Client: The target is the cell wall assembly regulator SMI1 from Cytophagales, or possibly one domain of it: MSLADSLARIETWLAAHAPRILRESLNPGAEPAMLDALETAVGRPLPADYRALYQRFDGLNENADNFGSFFYGISFLPSAQVTANYQYRASDAGVVSLTKALLAIKRDNALNPHWLRMGFDGSHVWLCLDLDPAPDGQYGQIILLDEENETAFVVADSVAGLLSEFALDLEENLYVLNPDALEDGDQYLSPVQAIDVVNWCLAERWQAVKDL

The starting minibinder is: MTIKEIGYAVGKMNQLFSRINHYLPPEDQIKILEEIIDYYEELFKDLSEEAKTMYRRPVKILKKKLKRLKQ

Consultant: All the structures, and every gain, loss or lack of change, are computational estimates rather than measurements.

Client: The first step is Gly11→Gln, in the binder's first helix, where the glycine only grazes the target's Gly122 and Ser123. What happens?

Consultant: Predicted affinity falls sharply, and the model finds no reliable bound arrangement. Glutamine may fit poorly so close to that target loop, but there are no contacts to confirm this.

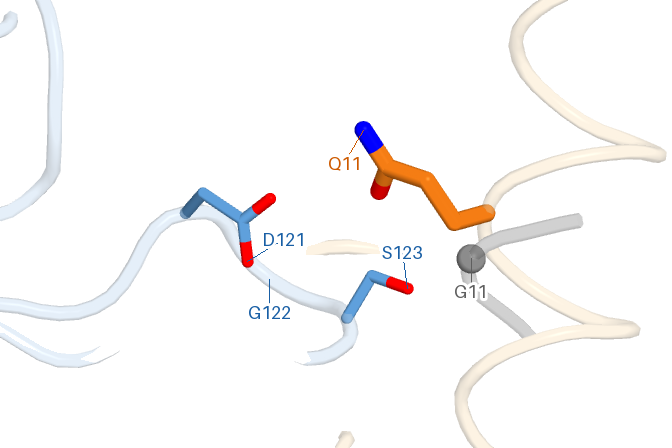
Gly11→Gln beside the target's Gly122 and Ser123, with the old side chain gray, the new one orange and target residues blue. Each close-up shows one of several predicted models, with close polar atoms joined by dashes; the description keeps to bonds found in a majority of the models.

Client: What about Gln15→Thr, further along that helix? The glutamine has no lasting contact with the target.

Consultant: It is predicted to be harmless, with no real gain. Threonine makes no lasting contact either, which probably explains the tolerance. A few contacts appear elsewhere, including a salt bridge from binder Lys4 to target Glu150, but the starting design remains the current lead.

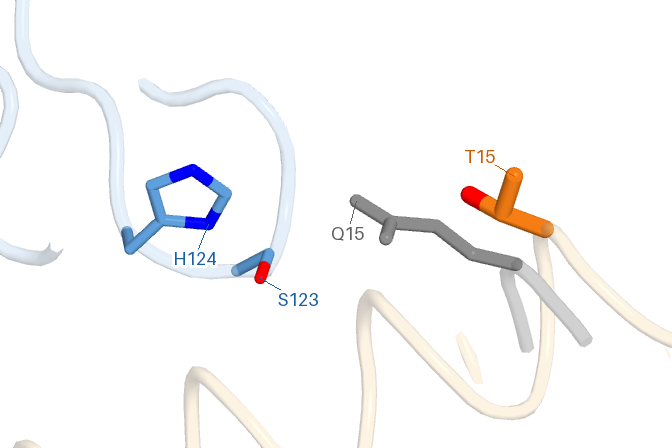
Gln15→Thr near the target's Ser123 and His124.

Client: How does Gly11→Lys fare, at the glycine that skims target Gly122 and Ser123?

Consultant: This variant is less likely to bind, by the model, though the drop is smaller than with glutamine. Again its placement is uncertain. Long, flexible side chains may be hard to accommodate here.

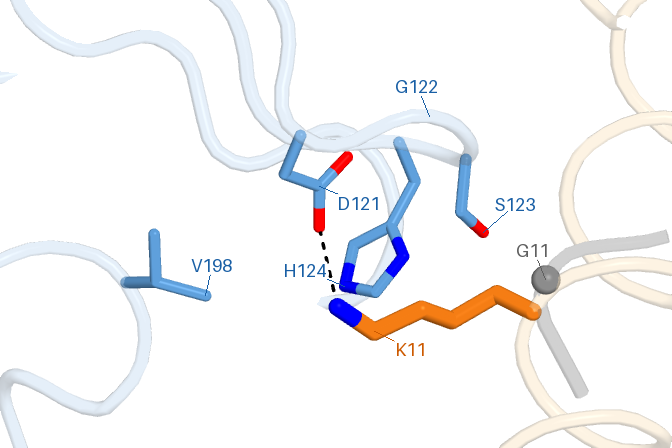
Gly11→Lys with the target's Gly122, Ser123 and His124.

Client: In the binder's third helix, Glu50 rests against target Ala84. What does Glu50→Lys do?

Consultant: Predicted affinity hardly moves, so the mutation is not kept. Lysine still touches Ala84 and adds a hydrogen bond to target Gln87. Since opposite charges do equally well, charge seems to matter little at this spot.

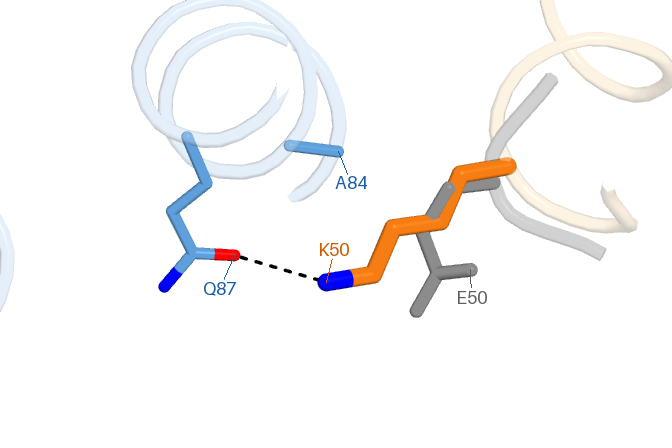
Glu50→Lys beside the target's Ala84 and Gln87.

Client: Next is Lys64→Met, in the same helix. The lysine lies against target Phe67 and Asp186, forms a salt bridge with Asp186 and hydrogen-bonds to the backbone of Asp65.

Consultant: That is expected to hurt, and no dependable complex emerges. Methionine has a similar reach but lacks the charged amino group, so the likely cost is the salt bridge and the backbone hydrogen bond.

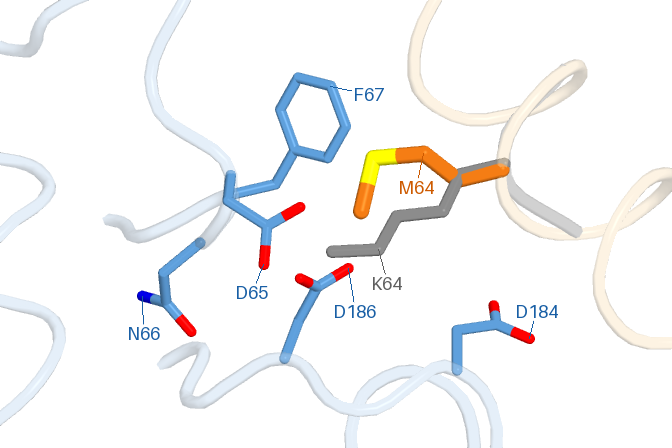
Lys64→Met, overlaid on the earlier pose, near the target's Asp65, Phe67 and Asp186.

Client: And Lys64→Glu/Lys65→Met/Arg68→Leu? Besides Lys64's link to target Asp186, binder Lys65 pairs with target Asp184, and binder Arg68 with both Glu183 and Asp184.

Consultant: The variant is far inferior by the score, and the model cannot place it with confidence. It strips positive charge from a stretch facing an acidic patch and introduces a negative one. Lost attraction and added repulsion are plausible causes, though the mutations' individual shares are unknown.

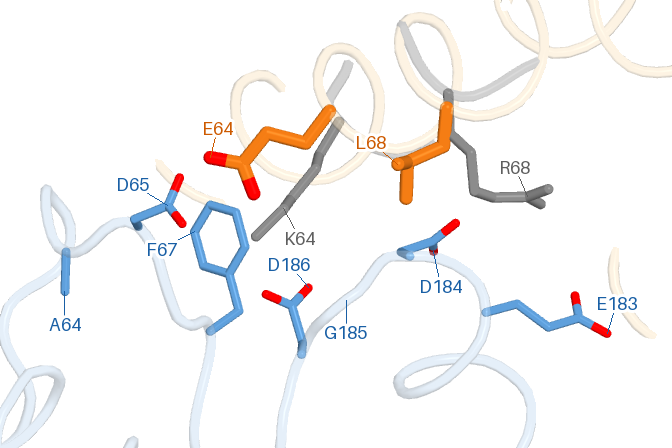
Lys64→Glu/Arg68→Leu, overlaid on the earlier pose, near the target's Glu183, Asp184 and Asp186.

Client: At the start of the binder's first helix, Ile3 leans on target Tyr88. What comes of Ile3→Arg?

Consultant: Predicted affinity rises, and this becomes the current lead. The arginine's own contacts don't explain it, since it sits near target Arg89, a like charge. Elsewhere, binder Lys4 gains a salt bridge to target Glu150, and binder Met54 now touches target Leu77 and Gln81. The binder may be settling differently, although that same bridge brought no benefit in the Gln15→Thr step.

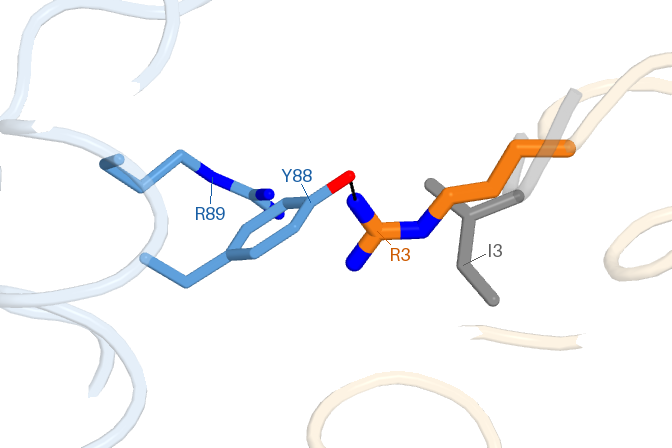
Ile3→Arg, with the old binder overlaid on the new pose, beside the target's Tyr88 and Arg89.

Client: Then there is Ile61→Met, in the third helix, where the isoleucine sits against target Phe67.

Consultant: By the score it is level with the current lead, which stays. Methionine keeps Phe67 and also reaches target Tyr188. However, binder Lys4 loses a hydrogen bond to the backbone of target Glu147, and binder Tyr55 loses touch with target Ser123, so the changes may cancel.

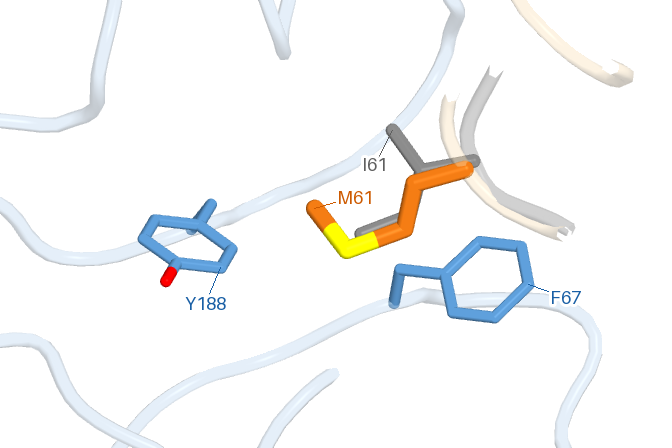
Ile61→Met with the target's Phe67 and Tyr188.

Client: What about Gly11→His/Ser48→Pro/Ile61→Met? Gly11 just brushes target Ser123, Ser48 in a binder loop just brushes target Tyr88, and Ile61 contacts target Phe67.

Consultant: Together they are expected to help greatly, and all three pass into the current lead. His11 lies against target His124 and hydrogen-bonds to Glu148. Pro48 settles on target Tyr88, and Met61 spans Phe67 and Tyr188.

Histidine's compact, polar ring may fit where glutamine and lysine apparently do not. Proline can stiffen a loop and packs well against aromatic rings. Since Met61 alone changed little, the gain probably involves one or both of the others, but none can be credited individually.

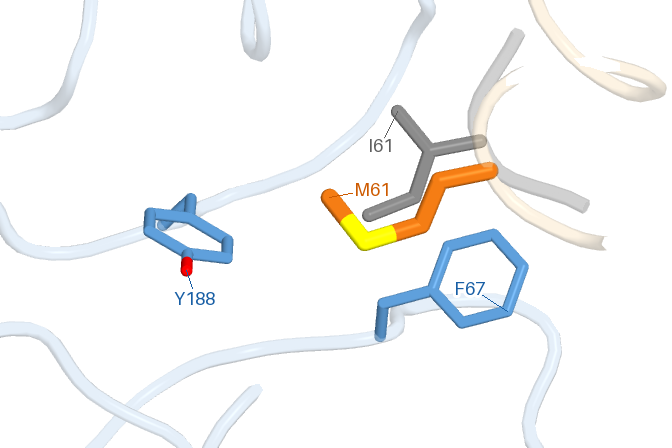
Ile61→Met, one of this step's mutations, beside the target's Phe67 and Tyr188.

Client: Binder Ala51, early in the third helix, now touches target Tyr88. How does Ala51→Leu do?

Consultant: It is predicted to be very harmful. Leucine reaches target Ala84 and Asn85 as well as Tyr88, and binder Arg3 is no longer close to target Arg89, so the contacts offer no obvious explanation. Perhaps the larger side chain wedges into a space that suits alanine. More contact need not mean a better fit.

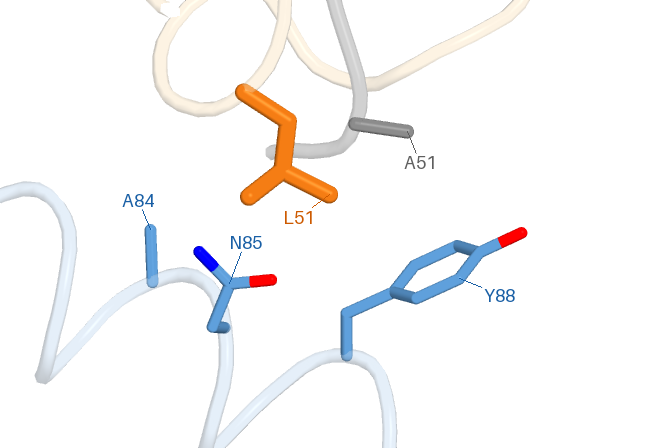
Ala51→Leu against the target's Ala84, Asn85 and Tyr88.

Client: Consider Lys4→Arg/Val10→Pro/Lys64→Gln. Lys4 pairs with target Glu150, Val10 touches target Ser123, and Lys64 engages target Asp65, Phe67 and Asp186.

Consultant: The model makes this design much less likely to bind and gives it no trustworthy position. Proline may disrupt the first helix, and glutamine cannot form the salt bridge at 64, in keeping with the methionine result. Arginine preserves the charge at 4, but its effect cannot be separated from the others.

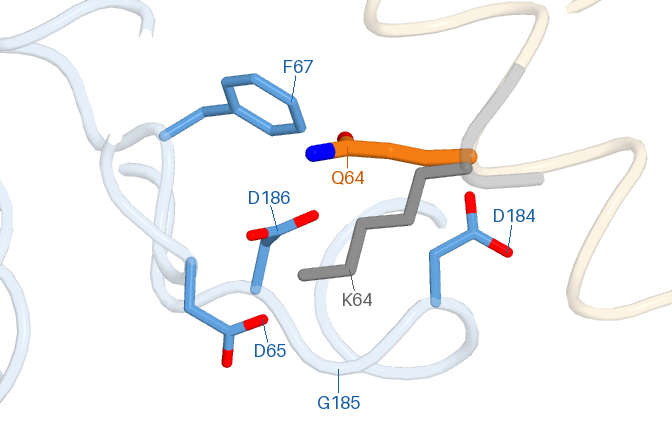
Lys64→Gln, overlaid on the earlier pose, near the target's Asp65, Phe67 and Asp186.

Client: What happens with Glu50→Ile, at the glutamate resting on target Ala84?

Consultant: This design is superior by the score and takes over as the current lead. Isoleucine covers Ala84, Asn85 and Tyr88 on the target helix. Binder Thr53 also meets target Gln81, and binder Tyr55 gains a hydrogen bond to the backbone of target Ser123, while binder Ala51 leaves Tyr88. A nonpolar side chain probably suits this uncharged surface better than glutamate or lysine, though lysine was tried in an earlier design.

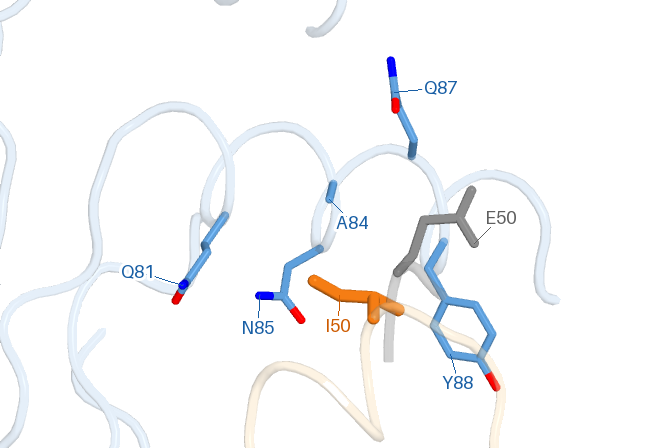
Glu50→Ile with the target's Ala84, Asn85 and Tyr88.

Client: And Leu33→Val, in the binder's second helix? The leucine makes no consistent contact with the target.

Consultant: Predicted affinity is essentially unchanged, and the leucine stays. Valine does not engage the target either, and the binder's fold appears to tolerate the smaller side chain.

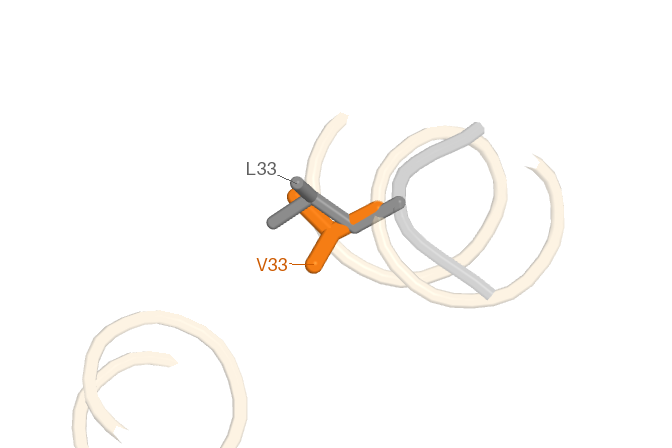
Leu33→Val, with no target residue close enough to be drawn.

Client: Binder Met61 lies against target Phe67 and Tyr188. What does Met61→Trp bring?

Consultant: A steep fall in predicted affinity. Tryptophan keeps both aromatic partners and adds target Ala181. Across the interface, however, binder His11 and Lys12 lose their hydrogen bond and salt bridge to target Glu148, and binder Val10 leaves target Ser123. The bulky ring may shift the whole binder, whereas isoleucine and methionine both fit.

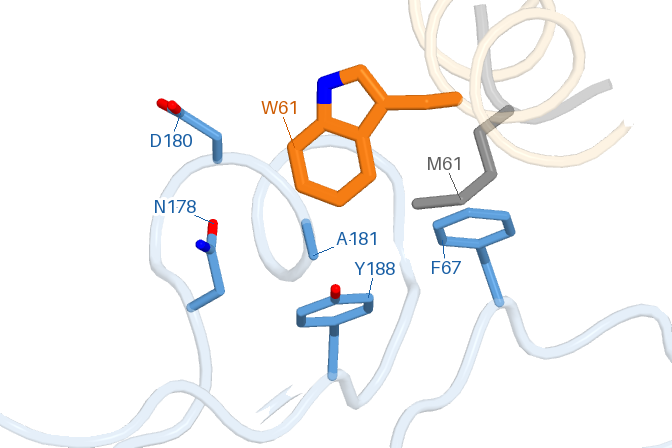
Met61→Trp among the target's Phe67, Ala181 and Tyr188.

Client: How about Thr53→Gly/Met54→Pro/Arg57→Ile, in the third helix? Thr53 touches target Gln81, and Met54 nestles among target Leu77, Gln81, Phe120 and Trp126. Arg57 lies on target Phe67 and hydrogen-bonds to Ser75 and the backbone of Gly68.

Consultant: The set is predicted to be neutral and is not carried forward. Gly53 makes a backbone hydrogen bond to target Gln81, Pro54 retains Leu77, Phe120 and Trp126, and Ile57 packs against target Leu60, Glu62 and Phe67. That new packing may offset the loss of arginine's hydrogen bonds and any strain from putting glycine and proline in a helix.

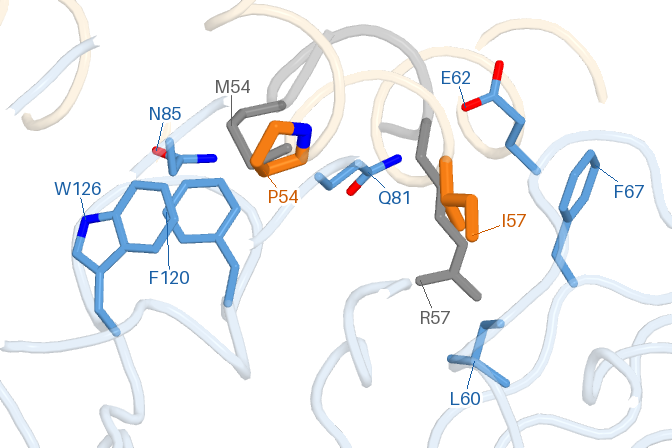
Met54→Pro/Arg57→Ile with the target's Leu60, Glu62, Phe67, Phe120 and Trp126.

Client: And Met54→Pro by itself, replacing the methionine that contacts target Leu77, Gln81, Phe120 and Trp126?

Consultant: Alone, it is expected to hurt badly. Proline keeps Phe120 and Trp126 but loses Leu77 and Gln81. Binder Pro48 also comes off target Tyr88, and binder Ile50 off target Asn85. The short ring probably fills this site less well and may distort the helix. Gly53, Ile57 or both seem to compensate in the previous step, so proline's cost depends on its neighbours.

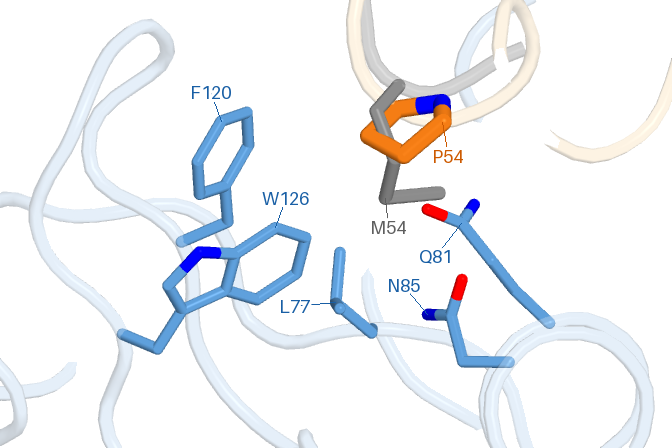
Met54→Pro near the target's Leu77, Gln81, Phe120 and Trp126.

Client: Which design comes out best overall?

Consultant: The one carrying Ile3→Arg/Gly11→His/Ser48→Pro/Glu50→Ile/Ile61→Met. It is far superior to the start by the score, and its interface is modelled with confidence.

Its sequence is: MTRKEIGYAVHKMNQLFSRINHYLPPEDQIKILEEIIDYYEELFKDLPEIAKTMYRRPVKMLKKKLKRLKQ

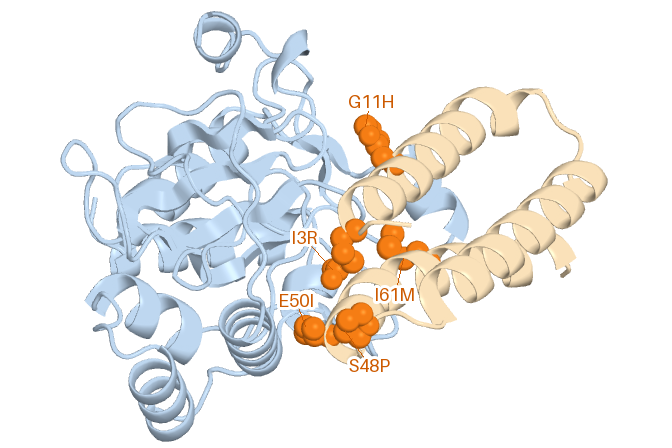
The whole final complex, with the target pale blue, the binder pale orange and the side chains that differ from the start as orange spheres.

Client: So what does this target want from a binder?

Consultant: The predictions favor positive side chains facing its acidic loops. Binder Lys64, Lys65 and Arg68 meet target Glu183, Asp184 and Asp186, with the clearest evidence for Lys64. In the first helix, binder Lys4 and Lys12 pair with target Glu150 and Glu148, and His11 adds a hydrogen bond to Glu148. Arginine is favored at binder position 3, for unclear reasons.

Between the charged regions, they favor nonpolar side chains of the appropriate size. Binder Pro48 and Ile50 cover target Tyr88, with a small alanine at 51. Binder Met54 fills the site lined by target Leu77, Phe120 and Trp126, and methionine or isoleucine at 61 rests on target Phe67. The benefits of His11 and Pro48 are seen only in combination.

They argue against removing the charge at binder position 64, adding bulk such as leucine at 51 or tryptophan at 61, placing glutamine or lysine at 11, and introducing proline at 54 on its own.